Review of a minibinder against a Eubacteriales response regulator

The target is a response regulator from Eubacteriales, possibly a single domain of it: MVQLPFLIFADMKQAESQEDDVSIEGMRILLAEDNELNMEIAEFLLTNVGAEITKASNGKEAVEAFEKSGVGEINVILMDIMMPVMDGLEATREIRTMNRSDASAVAIIAMTANAFAEDKSKALKAGMDEYLTKPLESEKLIRALSRYKYN

The starting binder has 70 residues: SNISEAELREVLFEIFEELLREHGKEPDPENRAKFEEAFRYVRFYHRQGQLTIRQAFELFRRLMRRLLSQ

In silico complex, binder last:
């Protein structure tokens, strides 16, 4: 009869319960959205699954919020493309050119009403990593964000 | 979890009336249009199976408070 060490077996069970591929609990998200209802919805969906939200109402506020943050404080930026004052493409370019070590690496996920190939090309050229179409579906949103949990 | 769309609408309308009273407002056509807008969002996520009934009520309250503050 082989007796396995209790600590090793217990660690395996804890690791399995903690290895949720789609969990975004504790994830720190900068959410840039100018529409008050869309902001409320996105914040609700994300905080209900344990994410921490920093809000920005336009691209300029998003740039300022990222600039004020510490290196690594923001795991991912969820960026609406169409915003007044400064749009999401302009905001992305400003973030990517900042003189700080995480500026090129921070994940920036576009939110767009349309997923035409031209819009995707513009987002990639601006430095965005991925995009989601609106209206946001909870499962797709969480799955996309979970890919960047350990940034 | 097993609530029909019609039952959901009925309960949300009761919540809407409660929120109107809190804001000193009447169920006039403008405010009823706000109800319909908030209901469409909540219905979308309800149909996807992404909200518990309690979460649907809470999302509706948040959207309505935002709309009634306009």
């Amino acid at each position: 009869m082989v007796q396995l060490p209790f600590l090793i077996f217990a660690d395996m069970k804890q690791a399995e319960s903690q290895e949720d591929d789609v969990s975004i609990e504790g994830m720190r998200i900068l959410l840039a959205e100018d529409n008050e209802l869309n902001m409320e919805i996105a914040e609700f969906l994300l905080t209900n699954v344990g994410a921490e939200i920093t809000k920005a109402s336009n691209g300029k506020e998003a740039v300022e919020a990222f600039e004020k943050s510490g290196v690594g404080e923001i795991n991912v930026i969820l960026m609406d493309i169409m915003m007044p004052v400064m749009d999401g493409l302009e905001a992305t370019r400003e973030i990517r050119t900042m003189n700080r070590s995480d500026a090129s690496a921070v994940a920036i996920i576009a939110m767009t009403a349309n997923a035409f190939a031209e819009d995707k090309s513009k987002a990639l050229k601006a430095g965005m990593d991925e995009y989601l179409t609106k209206p946001l579906e909870s499962e797709k949103l969480i799955r996309a964000l979970s890919r960047y949990k350990y940034n | 979890s097993n609530i029909s769309e019609a039952e959901l609408r009925e309960v949300l309308f009761e919540i809407f009336e409660e929120l109107l009273r809190e804001h000193g407002k009447e169920p006039d056509p403008e405010n009823r249009a706000k109800f319909e807008e908030a209901f469409r969002y909540v219905r979308f996520y309800h149909r996807q199976g992404q909200l518990t009934i309690r979460q649907a009520f809470e999302l509706f309250r948040r959207l309505m408070r935002r709309l009634l503050s306009q």

The site centres on a helical face of the target, where nonpolar Leu37, Ile41, Phe44 and Leu45 lie beside acidic Glu36 and Glu40, and extends to the stretch from Pro135 to Ser138. The binder meets it with helices 2 and 3 and the loop between them. All structures and binding effects described here are computed, not measured. Each trial mutates the current lead, meaning the best design so far, which at first is the starting binder.

In trial 1, the L51E variant, predicted binding is weaker than in the current lead. The binder's Leu51 sits in the loop and only grazes target Phe44 and Leu45. The variant has no reliable pose, but a charge beside those nonpolar side chains is plausibly unwelcome.

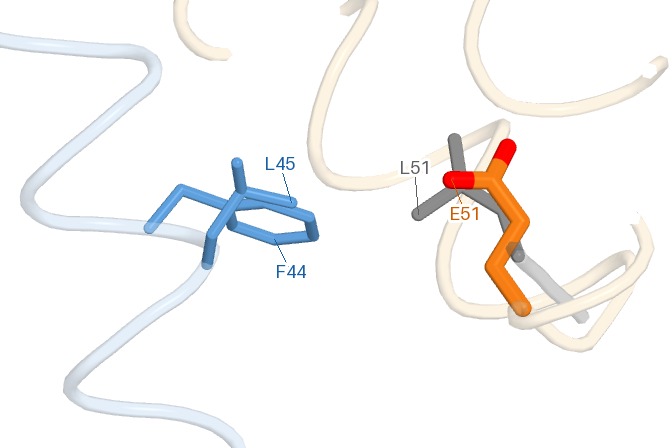
L51E beside target Phe44 and Leu45, with the old side chain gray, the new one orange and target residues blue. Dashes in these pictures mark polar contacts in a single prediction; the discussion ignores those that don't recur across predictions.

My read on trial 2, L59R, is a large loss in predicted affinity. Leu59, on binder helix 3, rests against target Ile41 and Phe44. With arginine the binder cannot be placed with confidence, perhaps because its charge would have to give up water to cover that patch.

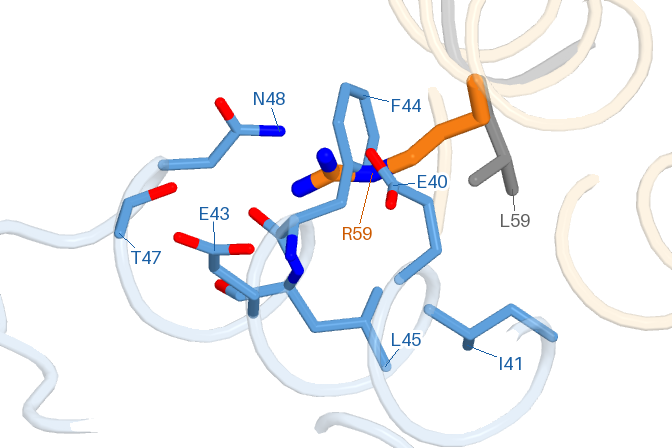
L59R laid onto the earlier pose, with target residues including Glu40, Ile41 and Phe44.

Trial 3, L59E, leaves the binder's modelled hold on the target far looser. No dependable arrangement replaces leucine's packing against target Ile41 and Phe44. Since both charges fare badly, the sign of the charge is unlikely to be the problem.

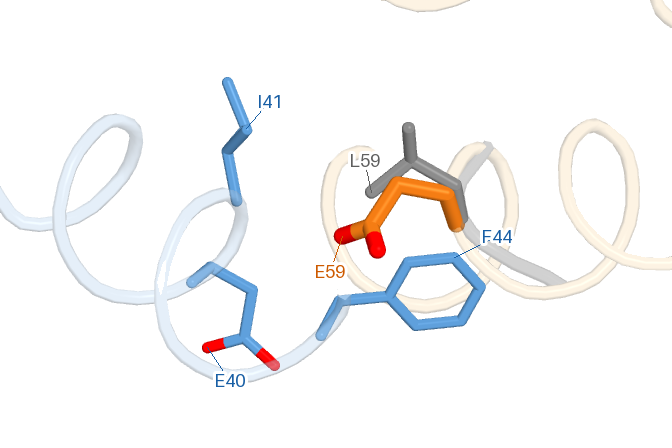
L59E laid onto the earlier pose, near target Glu40, Ile41 and Phe44.

Set against the current lead, Y45N in trial 4 is predicted to underperform by a wide margin. Tyr45, on binder helix 2, lies against target Ile41 and Leu45 and hydrogen-bonds to the backbone of target Leu136. The variant's pose is uncertain, but asparagine is probably too short and polar to do both jobs.

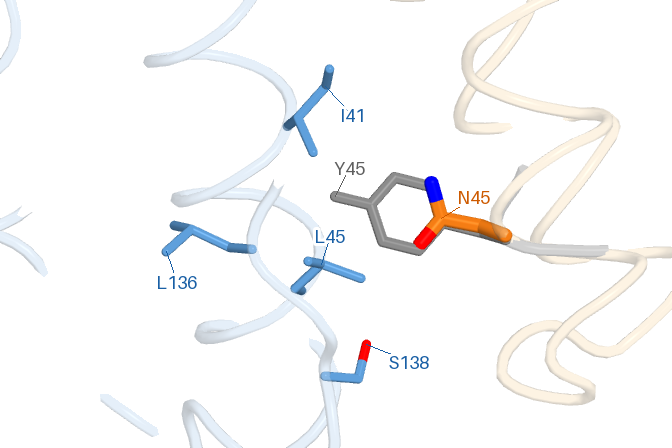
Y45N laid onto the earlier pose, with target Ile41, Leu45, Leu136 and Ser138.

In trial 5, the L63F variant, computed binding is much weaker. Leu63, on binder helix 3, nestles among target Leu37, Glu40 and Ile41. Phenylalanine keeps the position nonpolar yet yields no trustworthy pose, which suggests that size or shape matters here.

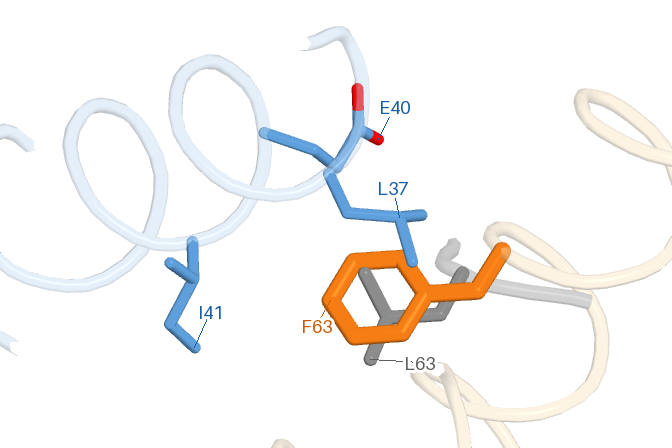
L63F with target Leu37, Glu40 and Ile41.

For trial 6, Y41W, the prediction reads as no real difference in affinity. Tyr41, on binder helix 2, touches target Ile41, and tryptophan keeps that contact while also reaching target Pro135. The larger ring brings no evident benefit and is not kept.

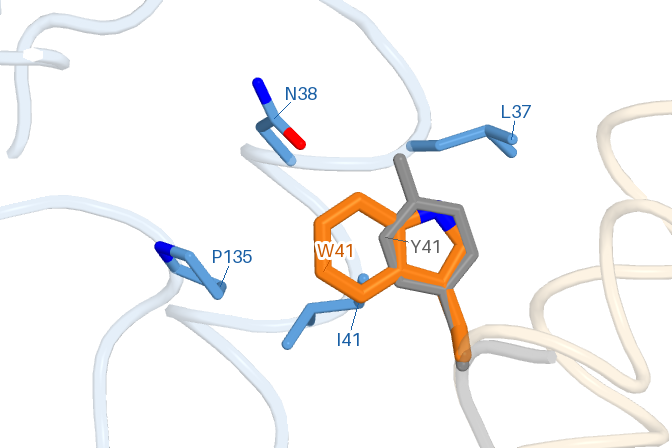
Y41W among target Leu37, Asn38, Ile41 and Pro135.

Trial 7, Q55F, loosens the predicted hold. Gln55, on binder helix 3, leans on target Phe44, as does the new phenylalanine, but binder Gln50 loses contact with target Ser138. Accommodating the ring may shift the binder at the loop's expense.

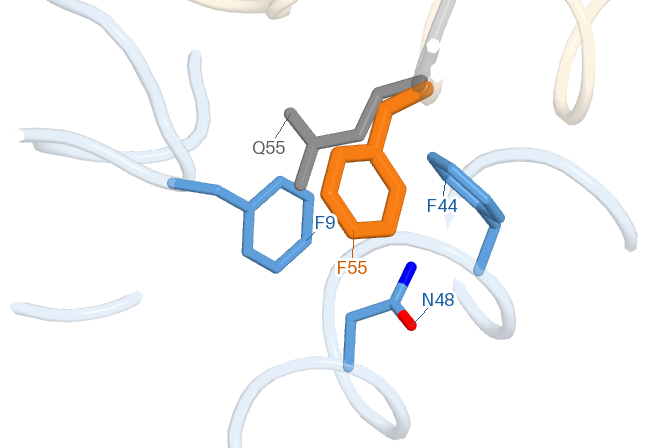
Q55F with the old binder laid onto the new pose, near target Phe9, Phe44 and Asn48.

In trial 8, L51F is predicted to roughly match the current lead. Where the binder's leucine only brushes target Phe44 and Leu45, phenylalanine settles against both. The position appears to accept nonpolar bulk without rewarding it, and Leu51 stays.

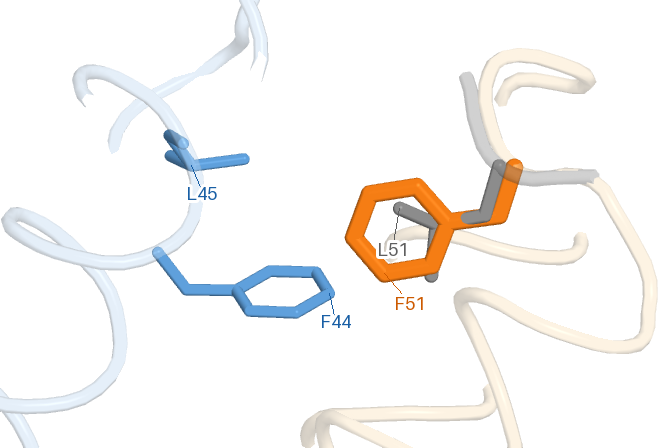
L51F beside target Phe44 and Leu45.

In trial 9, the L59Q variant, binding is expected to be far weaker. The complex is too uncertain to show what replaces leucine's contacts with target Ile41 and Phe44. Glutamine is neutral, so even uncharged polarity seems ill suited to this patch.

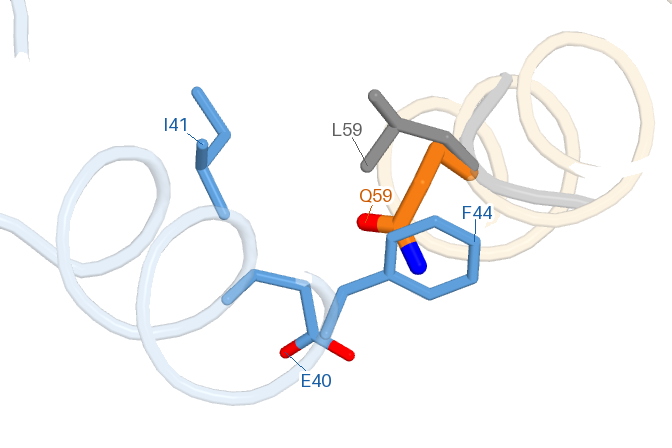
L59Q laid onto the earlier pose, with target Glu40, Ile41 and Phe44.

I read trial 10, L63A, as a large drop in predicted affinity. No clear pose emerges, and a methyl group probably cannot fill leucine's space among target Leu37, Glu40 and Ile41. Together with L63F, this suggests a narrow range of acceptable sizes.

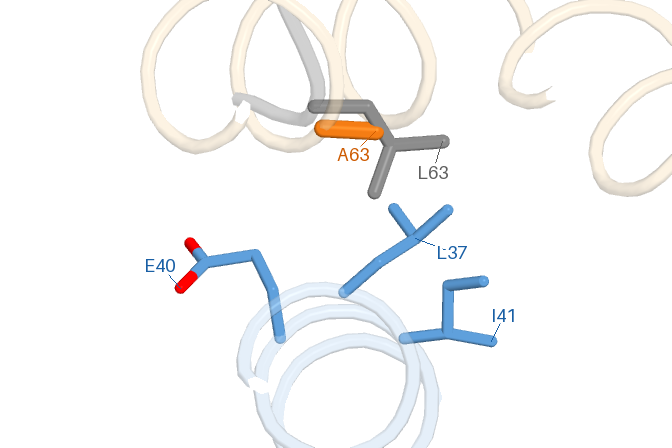
L63A with target Leu37, Glu40 and Ile41.

Trial 11, L59F, leaves the computed grip much looser. An aromatic ring might seem a natural partner for target Ile41 and Phe44, which leucine covers, but the variant finds no convincing placement. Being nonpolar is apparently not enough at binder position 59.

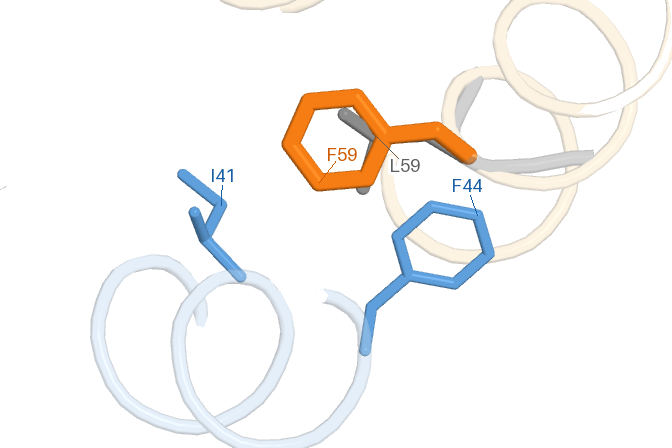
L59F laid onto the earlier pose, beside target Ile41 and Phe44.

Compared with the current lead, R66Y in trial 12 is predicted to fall short. Arg66, on binder helix 3, lies along target Leu37 and forms a salt bridge with target Glu40. Tyrosine leaves the pose in doubt. It cannot form that bridge, and its rigid ring may offer nothing in compensation.

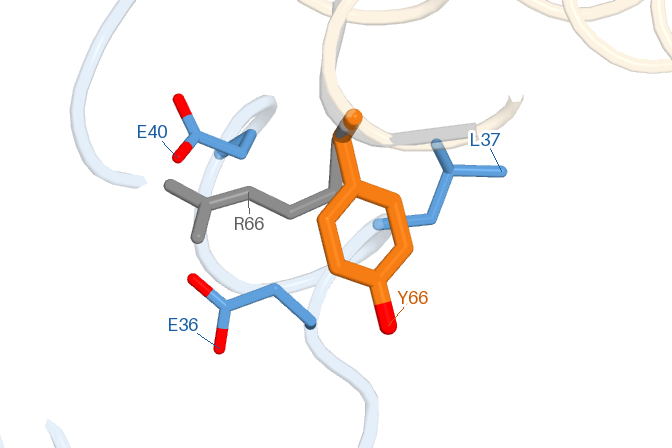
R66Y near target Glu36, Leu37 and Glu40.

In trial 13, the R66I variant, predicted binding is stronger, and this becomes the current lead. Isoleucine gives up arginine's salt bridge but fits against target Glu36, Leu37 and Glu40, while binder Arg62 takes over the bridge to Glu40. The likely advantage is compact packing with the charge pairing preserved.

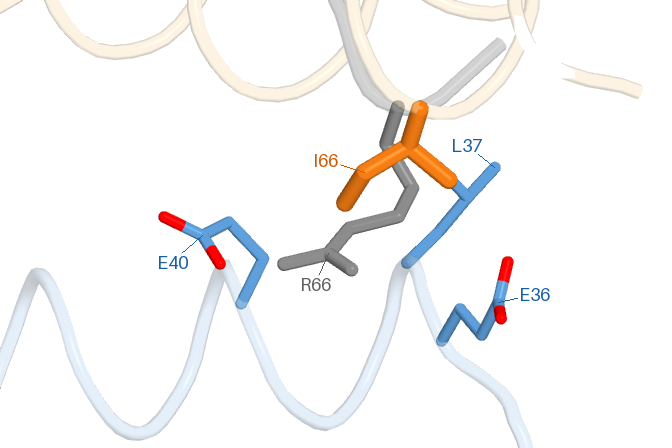
R66I near target Glu36, Leu37 and Glu40.

Trial 14 repeats L63F, now alongside Ile66, and my read is again a large loss in modelled affinity. Like leucine, the ring touches target Leu37, Glu40 and Ile41. Elsewhere, binder Tyr41 gains a hydrogen bond to target Asn38, and binder Glu58 parts from target Phe44. The bulk may tilt the binder, though these contacts hardly explain the size of the loss.

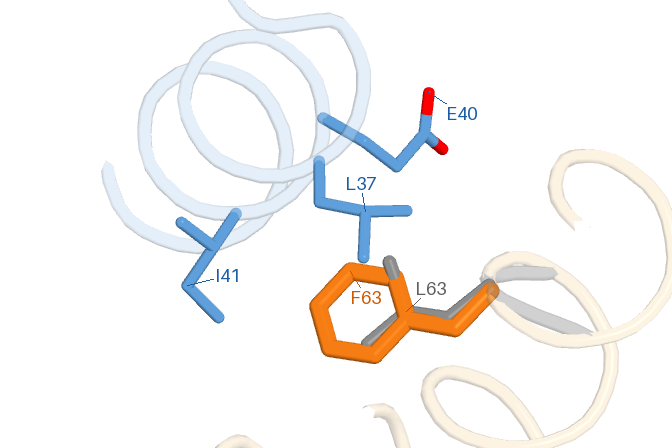
L63F with the old binder laid onto the new pose, among target Leu37, Glu40 and Ile41.

Trial 15, Q55S, leaves the expected hold looser than the current lead's. Serine still touches target Phe44, as glutamine does, so no lost partner explains the result. With phenylalanine also worse, glutamine's length and flexibility may suit this spot.

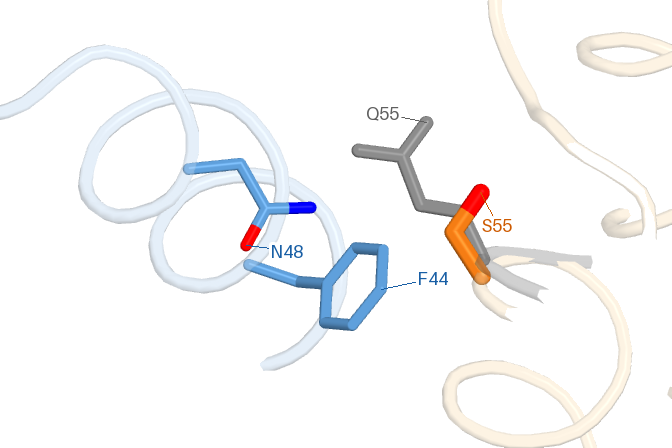
Q55S beside target Phe44 and Asn48.

In trial 16, R54D is predicted to outperform the current lead by a wide margin, and it is carried forward with R66I. Neither side chain makes a lasting contact with the target, so contacts do not explain the gain. Position 54 lies near the start of binder helix 3, where a negative charge often stabilizes a helix, but that explanation is conjecture.

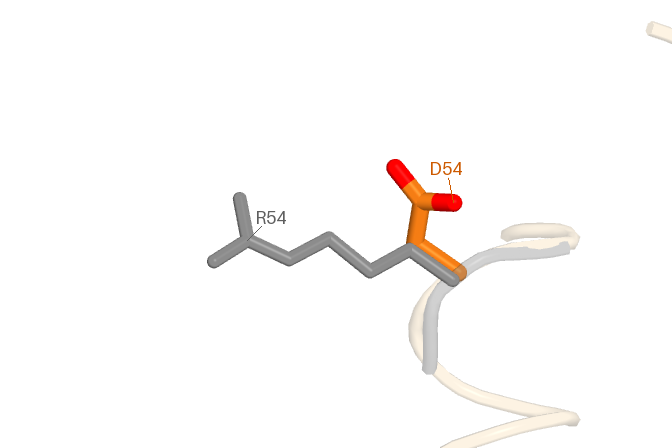
R54D, with no target residue close enough to be drawn.

In trial 17, the Q50S variant, computed binding is stronger, and the mutation joins R54D/R66I in the current lead. In the binder's loop, Gln50 simply rests against target Ser138, whereas serine hydrogen-bonds to it. A short polar side chain may secure the loop better, even though binder Tyr41 loses a contact it has by now made with target Leu37.

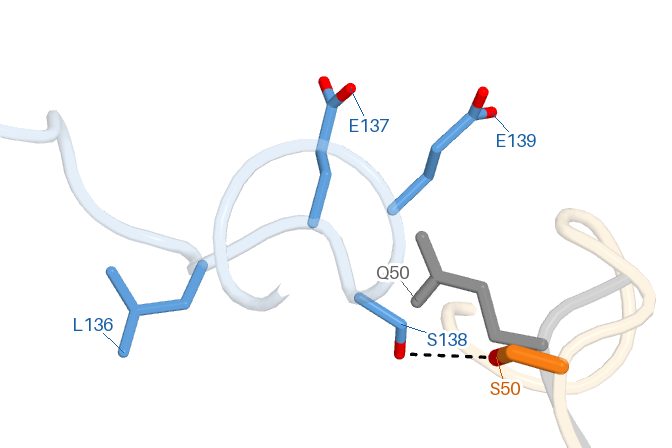
Q50S with target Leu136, Glu137, Ser138 and Glu139.

My reading of trial 18, L59Y, is a steep fall in predicted affinity. Leucine's seat on target Ile41 and Phe44 gives way to an unresolved pose. As with phenylalanine, a broad, flat ring probably fits poorly where a branched aliphatic side chain sits.

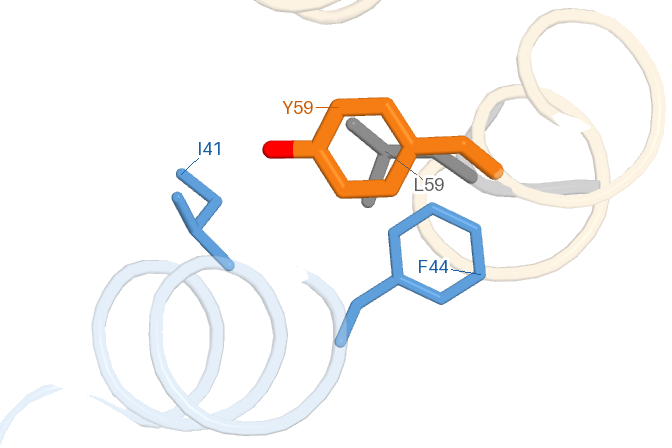
L59Y beside target Ile41 and Phe44.

Trial 19, Q48R, leaves the modelled hold about as it was. In the current lead, Gln48 on binder helix 2 touches target Glu137 and hydrogen-bonds to the backbone of target Ser138. Arginine stays against Glu137 and adds a salt bridge to it, and binder Tyr41 regains target Leu37. However, binder positions 48 and 50 both lose their hydrogen bonds to Ser138. The changes appear to cancel, and Gln48 stays.

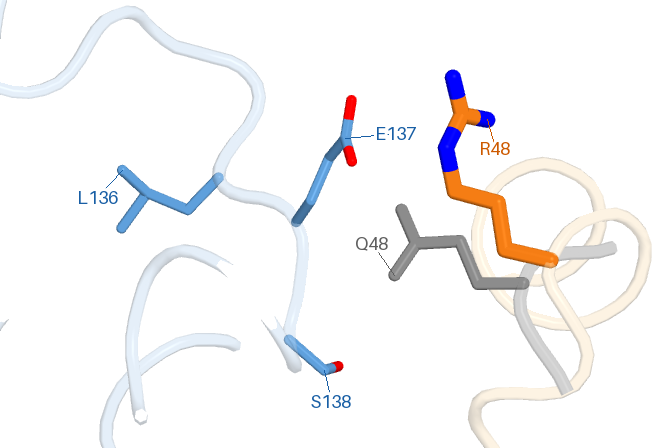
Q48R with target Leu136, Glu137 and Ser138.

The best design overall is Q50S/R54D/R66I, which has a confidently modelled interface and is predicted to bind far better than the start: SNISEAELREVLFEIFEELLREHGKEPDPENRAKFEEAFRYVRFYHRQGSLTIDQAFELFRRLMRILLSQ

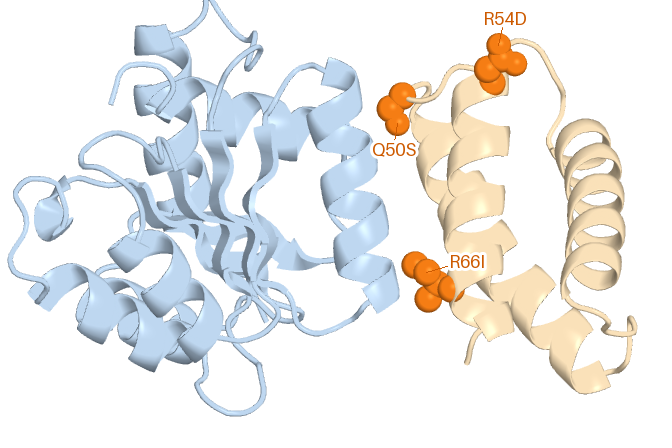
The whole final complex, with the target pale blue, the binder pale orange and the Q50S/R54D/R66I side chains as orange spheres.

Against this target, the predictions favor a closely fitted nonpolar core over Leu37, Ile41, Phe44 and Leu45, carried by binder Leu59, Leu63 and Tyr45. Position 59 prefers leucine to every charged, polar or aromatic replacement tried, and position 63 prefers it to both alanine and phenylalanine. Tyrosine at 45 supplies a ring for packing and a hydrogen bond to the target backbone. Larger aromatics at binder positions 41 and 51 are tolerated but add no predicted affinity.

Around that core, the predictions favor isoleucine at binder position 66, with Arg62 pairing with target Glu40, and serine at 50 bonding to target Ser138. They also favor glutamine at binder position 55 and, strongly but for uncertain reasons, aspartate at 54. They argue against glutamate at 51, tyrosine at 66, and phenylalanine or serine at 55, and against assuming that an added contact or salt bridge makes a better binder.